The target, an SMI1/KNR4 family protein from Brevibacillus: MNDSLVASILKGLKDRLDENNSMAVQLDKGVVYRAVFTFNPPATEQEVVQFENELTVRLPADFRSFLLLHNGAQLFQDEKAGGGYKLLSLERIKDRYYKFKDMPKNLLPVSRNNGDYFFIDADRVRRGSRNYLVRFDHEDDLCDVNLNFETWLDRLIISQGAAFWEWE

The starting design, a 66-residue minibinder: MTIFSIDFDEEERVQRIIFRILYRLKKKVENILDKSKDPKEKEIAKEILYLIKILKNKFDDKVDDD

In silico complex, binder last:
């Protein structure tokens, strides 16, 4: 049984989007832009298991649920300026994982925004911790996010793409 | 204390330095916007924040599109 809230979180977001998968977003300090959202086709169970076996990791249930809905996505992309939050597909996760030669091997890069990466700490997942997200910031510091993926995603959507982890 | 040394290619290393500078600049401009009582100064600050966003997005997209 899947106890993840990802499907309902995404439904809430998608219900707010127009026919172009977009919505108006107010940034901090009153700036407004049109945000576009892209959702990839789902990963198969086999693709997820193959990824887990290759990297010798087990993905947390909430992130696995996301991949089975969408194998990657782009959220809050400025229609004119690009950017936003990239939720990496299994292939992109693997590509970045192997390119980070000096990063601890338990850290799986799953999202990127403004030069920051969000990692799943696979060791925390194995130990049953729900607070497994770690951020690699532009100062090259690893910072605890103290959230799981679905809570991070929900807060990101509620905050309209704001970097809410900076609010403390 | 362990300090990470990530072996990025030269282009990504430059981009990470630029992200650090842009982040610090963004914070300074946000402080100006928060403290200003001059509507013209506030509009300039908002324009600068948007330009910083464009720059950050362009560099961020370039790394992921490799």
């Amino acid at each position: 049984m899947n106890d993840s809230l990802v499907a309902s979180i995404l439904k809430g977001l998608k219900d707010r989007l127009d026919e172009n998968n977009s919505m108006a977003v107010q940034l901090d300090k009153g700036v407004v832009y049109r945000a576009v959202f892209t959702f990839n086709p789902p990963a198969t169970e086999q693709e997820v298991v193959q990824f887990e076996n290759e990297l010798t990791v087990r993905l947390p249930a909430d992130f696995r649920s996301f991949l089975l809905l969408h194998n990657g996505a782009q959220l809050f992309q400025d229609e004119k300026a690009g950017g936003g939050y990239k939720l990496l597909s299994l292939e992109r996760i693997k590509d970045r994982y192997y390119k980070f030669k000096d990063m601890p091997k338990n850290l799986l890069p799953v999202s990127r925004n403004n030069g920051d990466y969000f990692f799943i700490d696979a060791d925390r997942v194995r130990r049953g911790s729900r607070n497994y997200l770690v951020r690699f910031d532009h100062e090259d510091d690893l910072c605890d996010v103290n959230l799981n993926f679905e809570t991070w995603l929900d807060r990101l959507i509620i905050s309209q793409g704001a970097a809410f982890w900076e609010w403390e | 204390m362990t300090i990470f040394s990530i072996d990025f290619d030269e282009e990504e290393r430059v981009q990470r330095i630029i992200f650090r500078i842009l982040y610090r600049l963004k914070k300074k401009v946000e402080n100006i916007l928060d403290k200003s009582k001059d509507p013209k100064e506030k509009e300039i600050a908002k324009e600068i924040l948007y330009l910083i966003k464009i720059l950050k997005n362009k560099f961020d997209d370039k790394v992921d599109d490799d």

The site has a hydrophobic patch (target F100, M103, F136 and L142), an acidic stretch (D137, E139 and D140) and a basic area (K86 and R112) beside glycine-containing loops. The binder lays its N-terminal loop over the patch, helix 1 along the acidic stretch and helix 2 against the basic area. All structures and binding outcomes here are predicted rather than measured.

In our computational screen, I3H with I6K is predicted to strengthen binding. Position 3 makes no lasting contact either way, and K6 gives up the isoleucine's packing against target D102, M103 and F136. Binder D64 gains a salt bridge to target R92, but the local contacts don't explain the improvement. This mutant becomes the current lead.

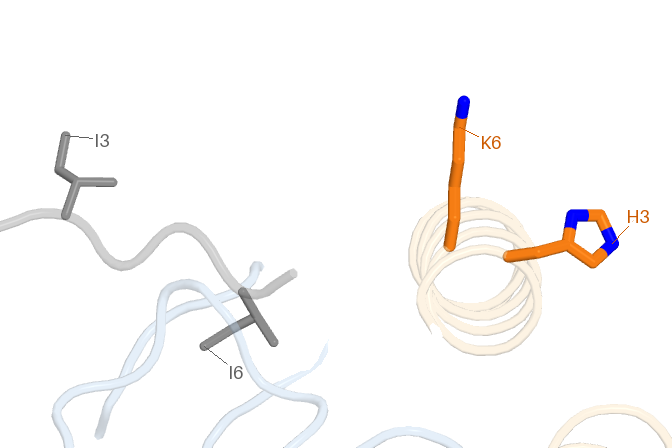
I6K and I3H, with the old binder laid onto the new pose, old side chains gray and new ones orange; target residues, blue in close-ups, are too distant to draw here. In every panel, a dashed line is a polar contact in that particular model; the text follows the consensus of the predictions, so the two can differ.

Introduced into the current lead, S5N, E12A, R16T and Y23L give a predicted affinity that is severely compromised. The mutant cannot be placed reliably on the target. Threonine lacks the reach and charge with which R16 bonds to the target's G115 and D137 backbone and D140 side chain, a plausible cause, though the replacements can't be separated.

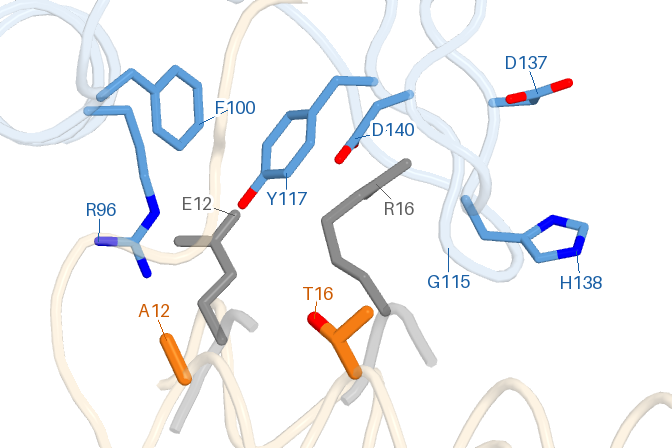
R16T and E12A, with target R96, F100, G115, D137 and D140.

With K53R and K58R installed, the design is expected to be a superior binder. R53 keeps the salt bridge to target D78 and now lies against target L27 and Y33, as a flat guanidinium group is well shaped to do. R58 reaches the backbone of target K80, where lysine had no stable partner. Both are carried forward.

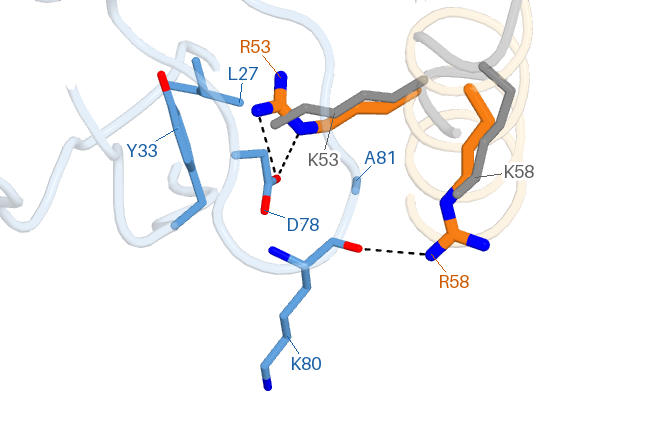
K53R and K58R, with target L27, Y33, D78 and K80.

When D7S and R20V enter the current lead, modelled binding is weakened. S7 exchanges a like-charge approach to target D102 for hydrogen bonding, which looks helpful. V20, however, only rests against target H138 and E139, and losing the arginine's salt bridges to E139 and D140 probably outweighs that gain.

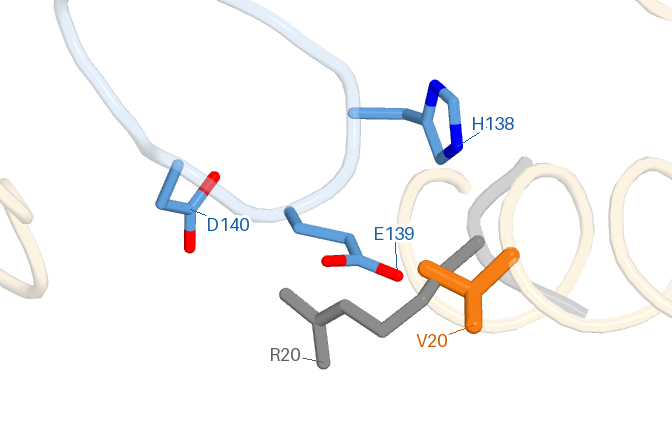
R20V, with target H138, E139 and D140.

For F8Y with F19L, predicted binding worsens. Y8 leaves target F136 for F100 and hydrogen-bonds to D140, while L19 only grazes the target's N114 and G115, which phenylalanine covered. Binder E12 gains salt bridges to target R96 and R112, apparently too little to make up for the altered packing.

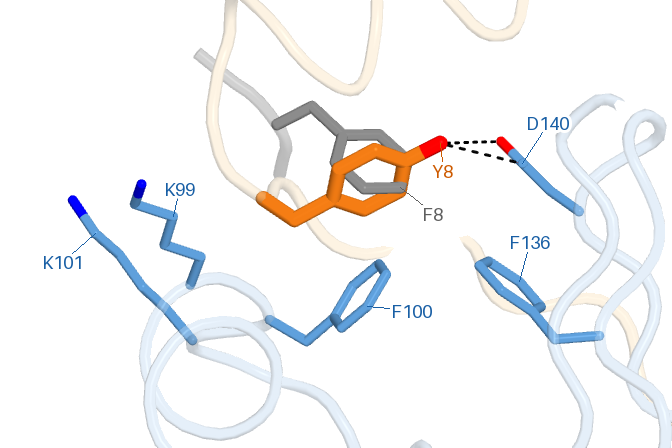
F8Y, with target F100, F136 and D140.

K6R with R20E is predicted to weaken binding sharply. Position 6 hardly reaches target D102 with either residue. E20 puts a negative charge beside target E139, and the salt bridges from position 20 vanish along with the one from binder R24 to E139. Repulsion from the acidic stretch is the likely explanation.

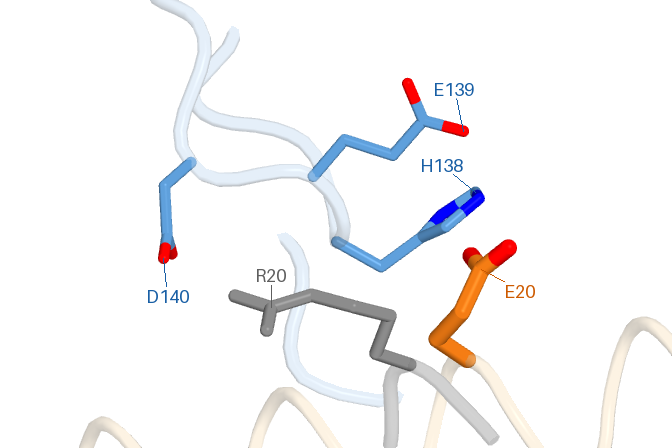
R20E, with target H138, E139 and D140.

Together, F8L, R16E, F19W and D61H give a computed affinity that is greatly reduced. No dependable bound structure emerges, so only the old contacts offer clues. R16E reverses the charge facing target D140, and D61H removes the carboxylate paired with target K86, so both helices may lose their electrostatic match.

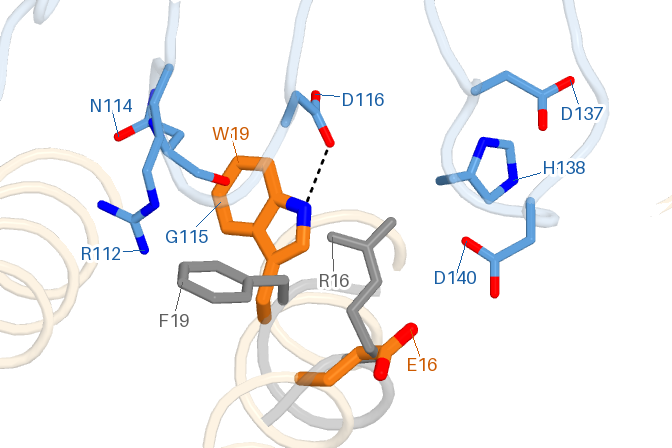
F19W and R16E, with target N114, G115, D137 and D140.

With E30N and N57A in place, the mutant is modelled as an equivalent binder. N30 just brushes target K29. A57 still touches target A81 but gives up the asparagine's contacts with G82 and G83, suggesting that its hydrogen bond to the G82 backbone is dispensable. Neither replacement is kept.

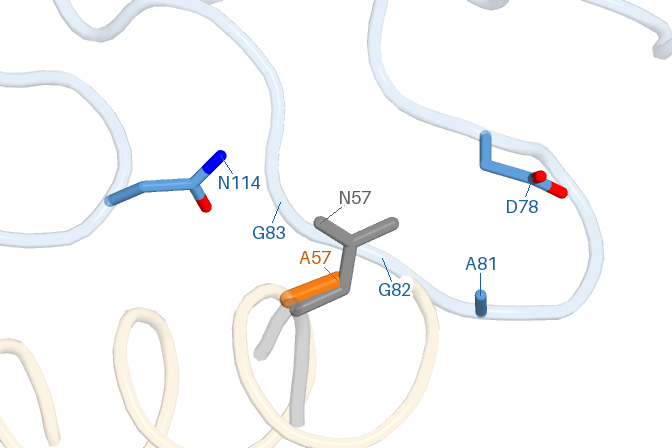
N57A, with target A81, G82 and G83.

When F4L, K6V, F19I and L33Y are introduced, predicted binding is improved. V6 settles against target F100 and F136, aromatic surface that lysine left unused. L4 retains contact with target M103, F136 and L142, I19 with N114 and G115, and binder Y33 with target K29. Better hydrophobic coverage may be responsible, though binder E12 also gains bonds to target R96 and Y117. This mutant becomes the current lead.

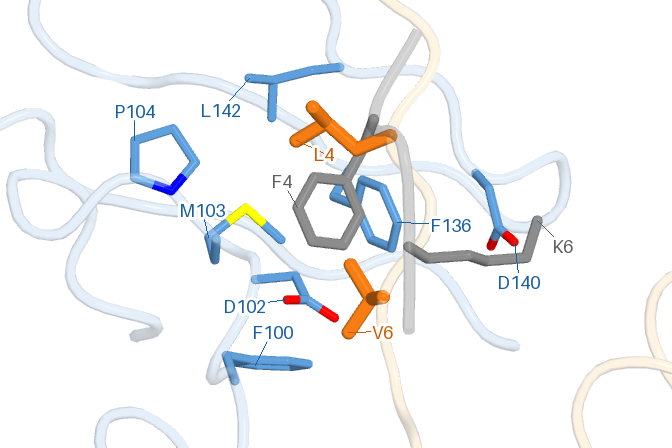
F4L and K6V, with target F100, M103, F136 and L142.

In the case of L4F, F8D, R20N and N57H, computed binding worsens greatly. F4 and H57 both still sit against the target. D8, however, abandons target F100 and F136 for a salt bridge to K101, and neutral N20 loses the pairing with target E139 and D140. The binder's first residues lose contacts too, so both the loop and helix 1 appear less well anchored.

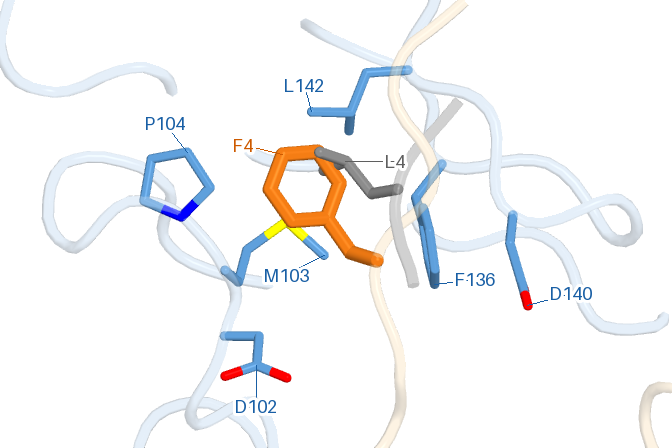
L4F, with target M103, P104, F136 and L142.

In the screen, T2I with V63I is predicted to leave binding about unchanged. Position 2 bonds to target L142 backbone to backbone, which either residue can do, and I63 leans on target R112 as valine does. The current lead stays.

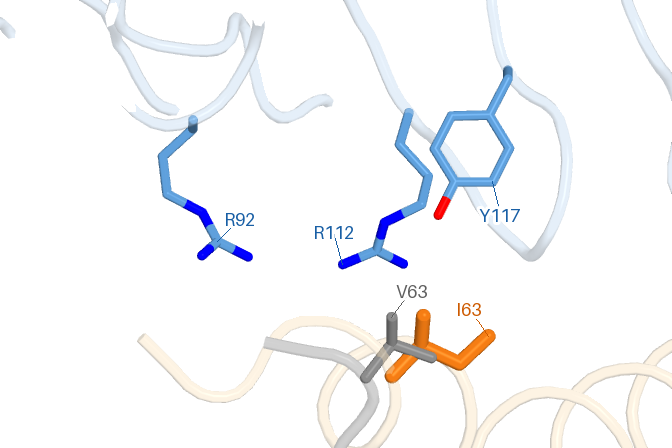
V63I, with target R92, R112 and Y117.

Introduced as a set, L4F, F8L, I19S and D34L give a lower predicted affinity. Positions 4 and 8 both lose target F136, S19 trades packing on target N114 and G115 for a hydrogen bond to the N114 backbone and contact with H138, and L34 finds no regular partner. Thinner coverage of F136 is one reasonable reading.

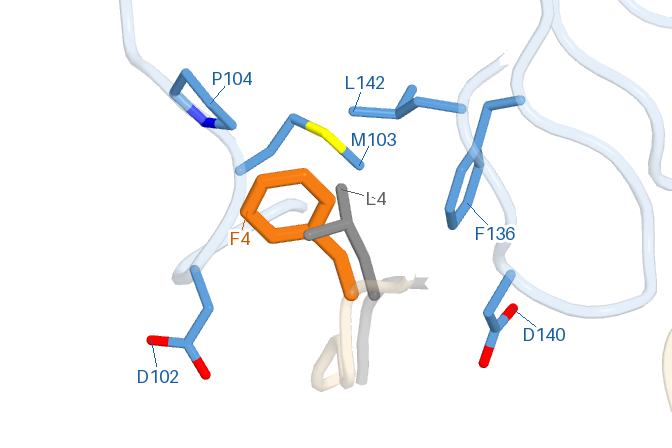
L4F, with target P104, F136, D140 and L142.

With Y23H and Y33L installed, the binder is expected to match the current lead. Histidine preserves the tyrosine's hydrogen bond to the target N114 backbone and its contact with H138, while L33 still lies along target K29. Both seem adequate stand-ins, but neither is adopted.

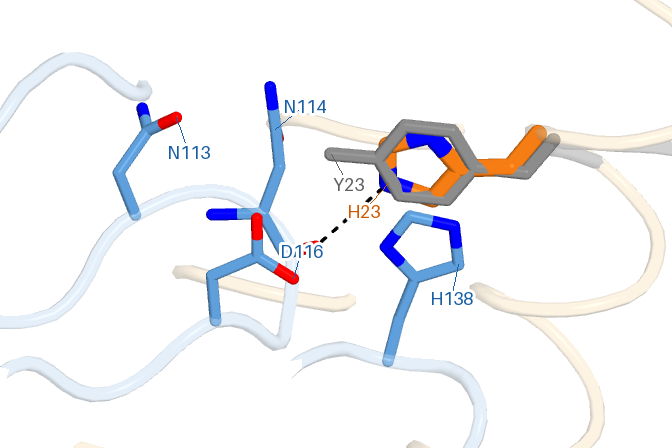
Y23H, with target N114 and H138.

When R58F and D64T are introduced, modelled binding is left essentially unchanged. F58 loses contact with target K80 and A81, and T64 loses the salt bridges to target K86 and R112. Those may be cheap to give up because binder D60 and D61 serve the same basic area. The current lead keeps R58 and D64.

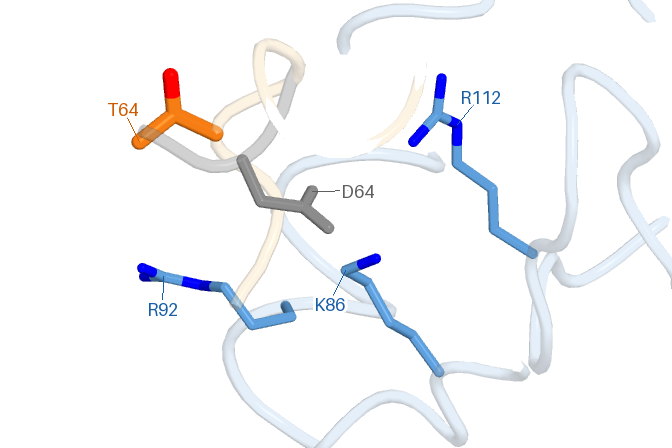
D64T, with target K86, R92 and R112.

For M1S with N57A, predicted binding improves. S1 keeps contact with target C143 but not D141, and A57 touches target A81 instead of G82 and G83. Binder Y50 and I54 gain packing against target V31 and A81, so helix 2 may sit more snugly. N57A brought no gain alongside E30N on an earlier lead, so it can't be credited alone. Both replacements are carried forward.

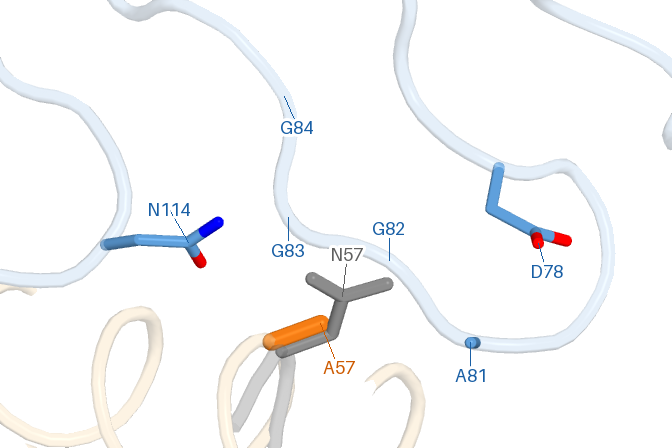
N57A, with target D78, A81, G82 and G83.

T2I with K27R is predicted to make little difference to binding. The backbone bond from position 2 to target L142 again survives, and R27 only skims target H138 and E139 without forming a salt bridge. The current lead is retained.

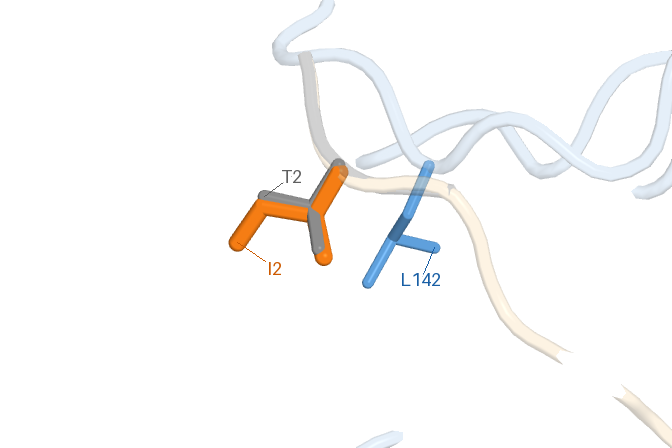
T2I, with target L142.

Introduced into the binder, R16E and R20L give a computed affinity that is badly compromised. E16 pairs with target R112 in place of the arginine's bonds to G115, D137 and D140. L20 touches target H138 but has no charge to offer E139 or D140, and the N-terminal loop also loses contacts. The new salt bridge seems a poor substitute for what the arginines provide.

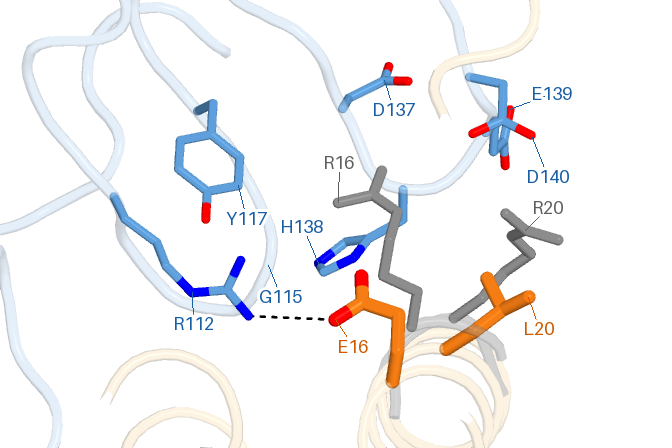
R16E and R20L, with target R112, H138, E139 and D140.

With R16V, R20Y, Y33T and D60E installed, the mutant is predicted to be a far inferior binder. Its placement is too uncertain for contacts to be read. Removing both arginines is the obvious suspect, although lengthening D60 could also upset its bonds to target K86, R112, N114 and G115.

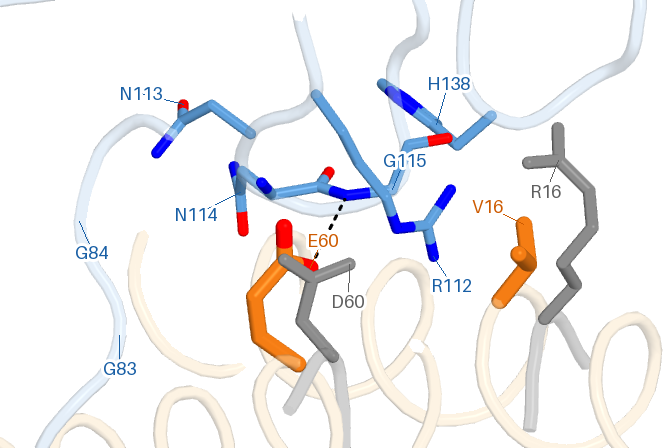
D60E and R16V, with target R112, N114, G115 and H138.

When V6Y and D61A go into the current lead, predicted binding is weakened. Y6 spreads over target D102, M103 and F136, but binder L4 loses its own contact with F136. A61 can neither pair with target K86 nor replace the aspartate's hydrogen bond to the G83 backbone. Either loop crowding or the missing carboxylate could be responsible.

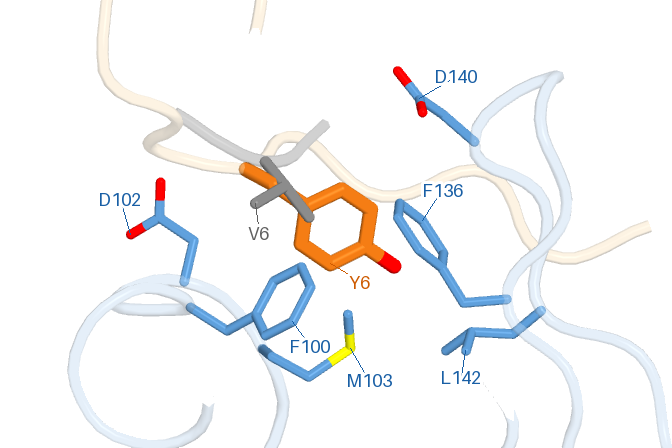
V6Y, with target D102, M103 and F136.

The best design overall is the lead produced by M1S and N57A, which is predicted to bind far better than the start. Its net replacements are M1S, I3H, F4L, I6V, F19I, L33Y, K53R, N57A and K58R.

Its sequence: STHLSVDFDEEERVQRIIIRILYRLKKKVENIYDKSKDPKEKEIAKEILYLIRILKARFDDKVDDD

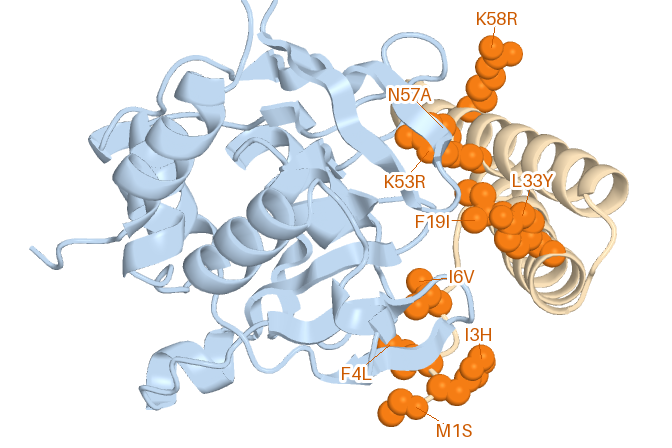
The whole final complex, with the target pale blue, the binder pale orange and side chains that differ from the start as orange spheres.

Above all, the predictions favor arginine at binder positions 16 and 20, where a long, positive side chain can pair with the target's acidic stretch and hydrogen-bond to its backbone. Every mutant that replaces either is predicted to bind worse, usually much worse, although each carries other replacements too. Avoid acidic or neutral residues there.

On the hydrophobic patch, the models favor L4, V6 and F8 gathered around target F136, with the loop's backbone bonded to target D140 and L142. No mutant that replaces F8 keeps up with its lead. Further along the binder, I19 covers target N114 and G115, and position 23 accepts a hydrogen-bonding ring, either tyrosine or histidine.

On helix 2, the favored arrangement has R53 against target L27, Y33 and D78, a small residue at 57 beside target A81, and aspartates at 60 and 61 facing the basic area, though none of these is tested alone. Binder positions 2, 27, 58, 63 and 64 tolerate the replacements tried, making them the more forgiving places for change. Avoid trading the central arginines or the packing around target F136 for a new salt bridge elsewhere.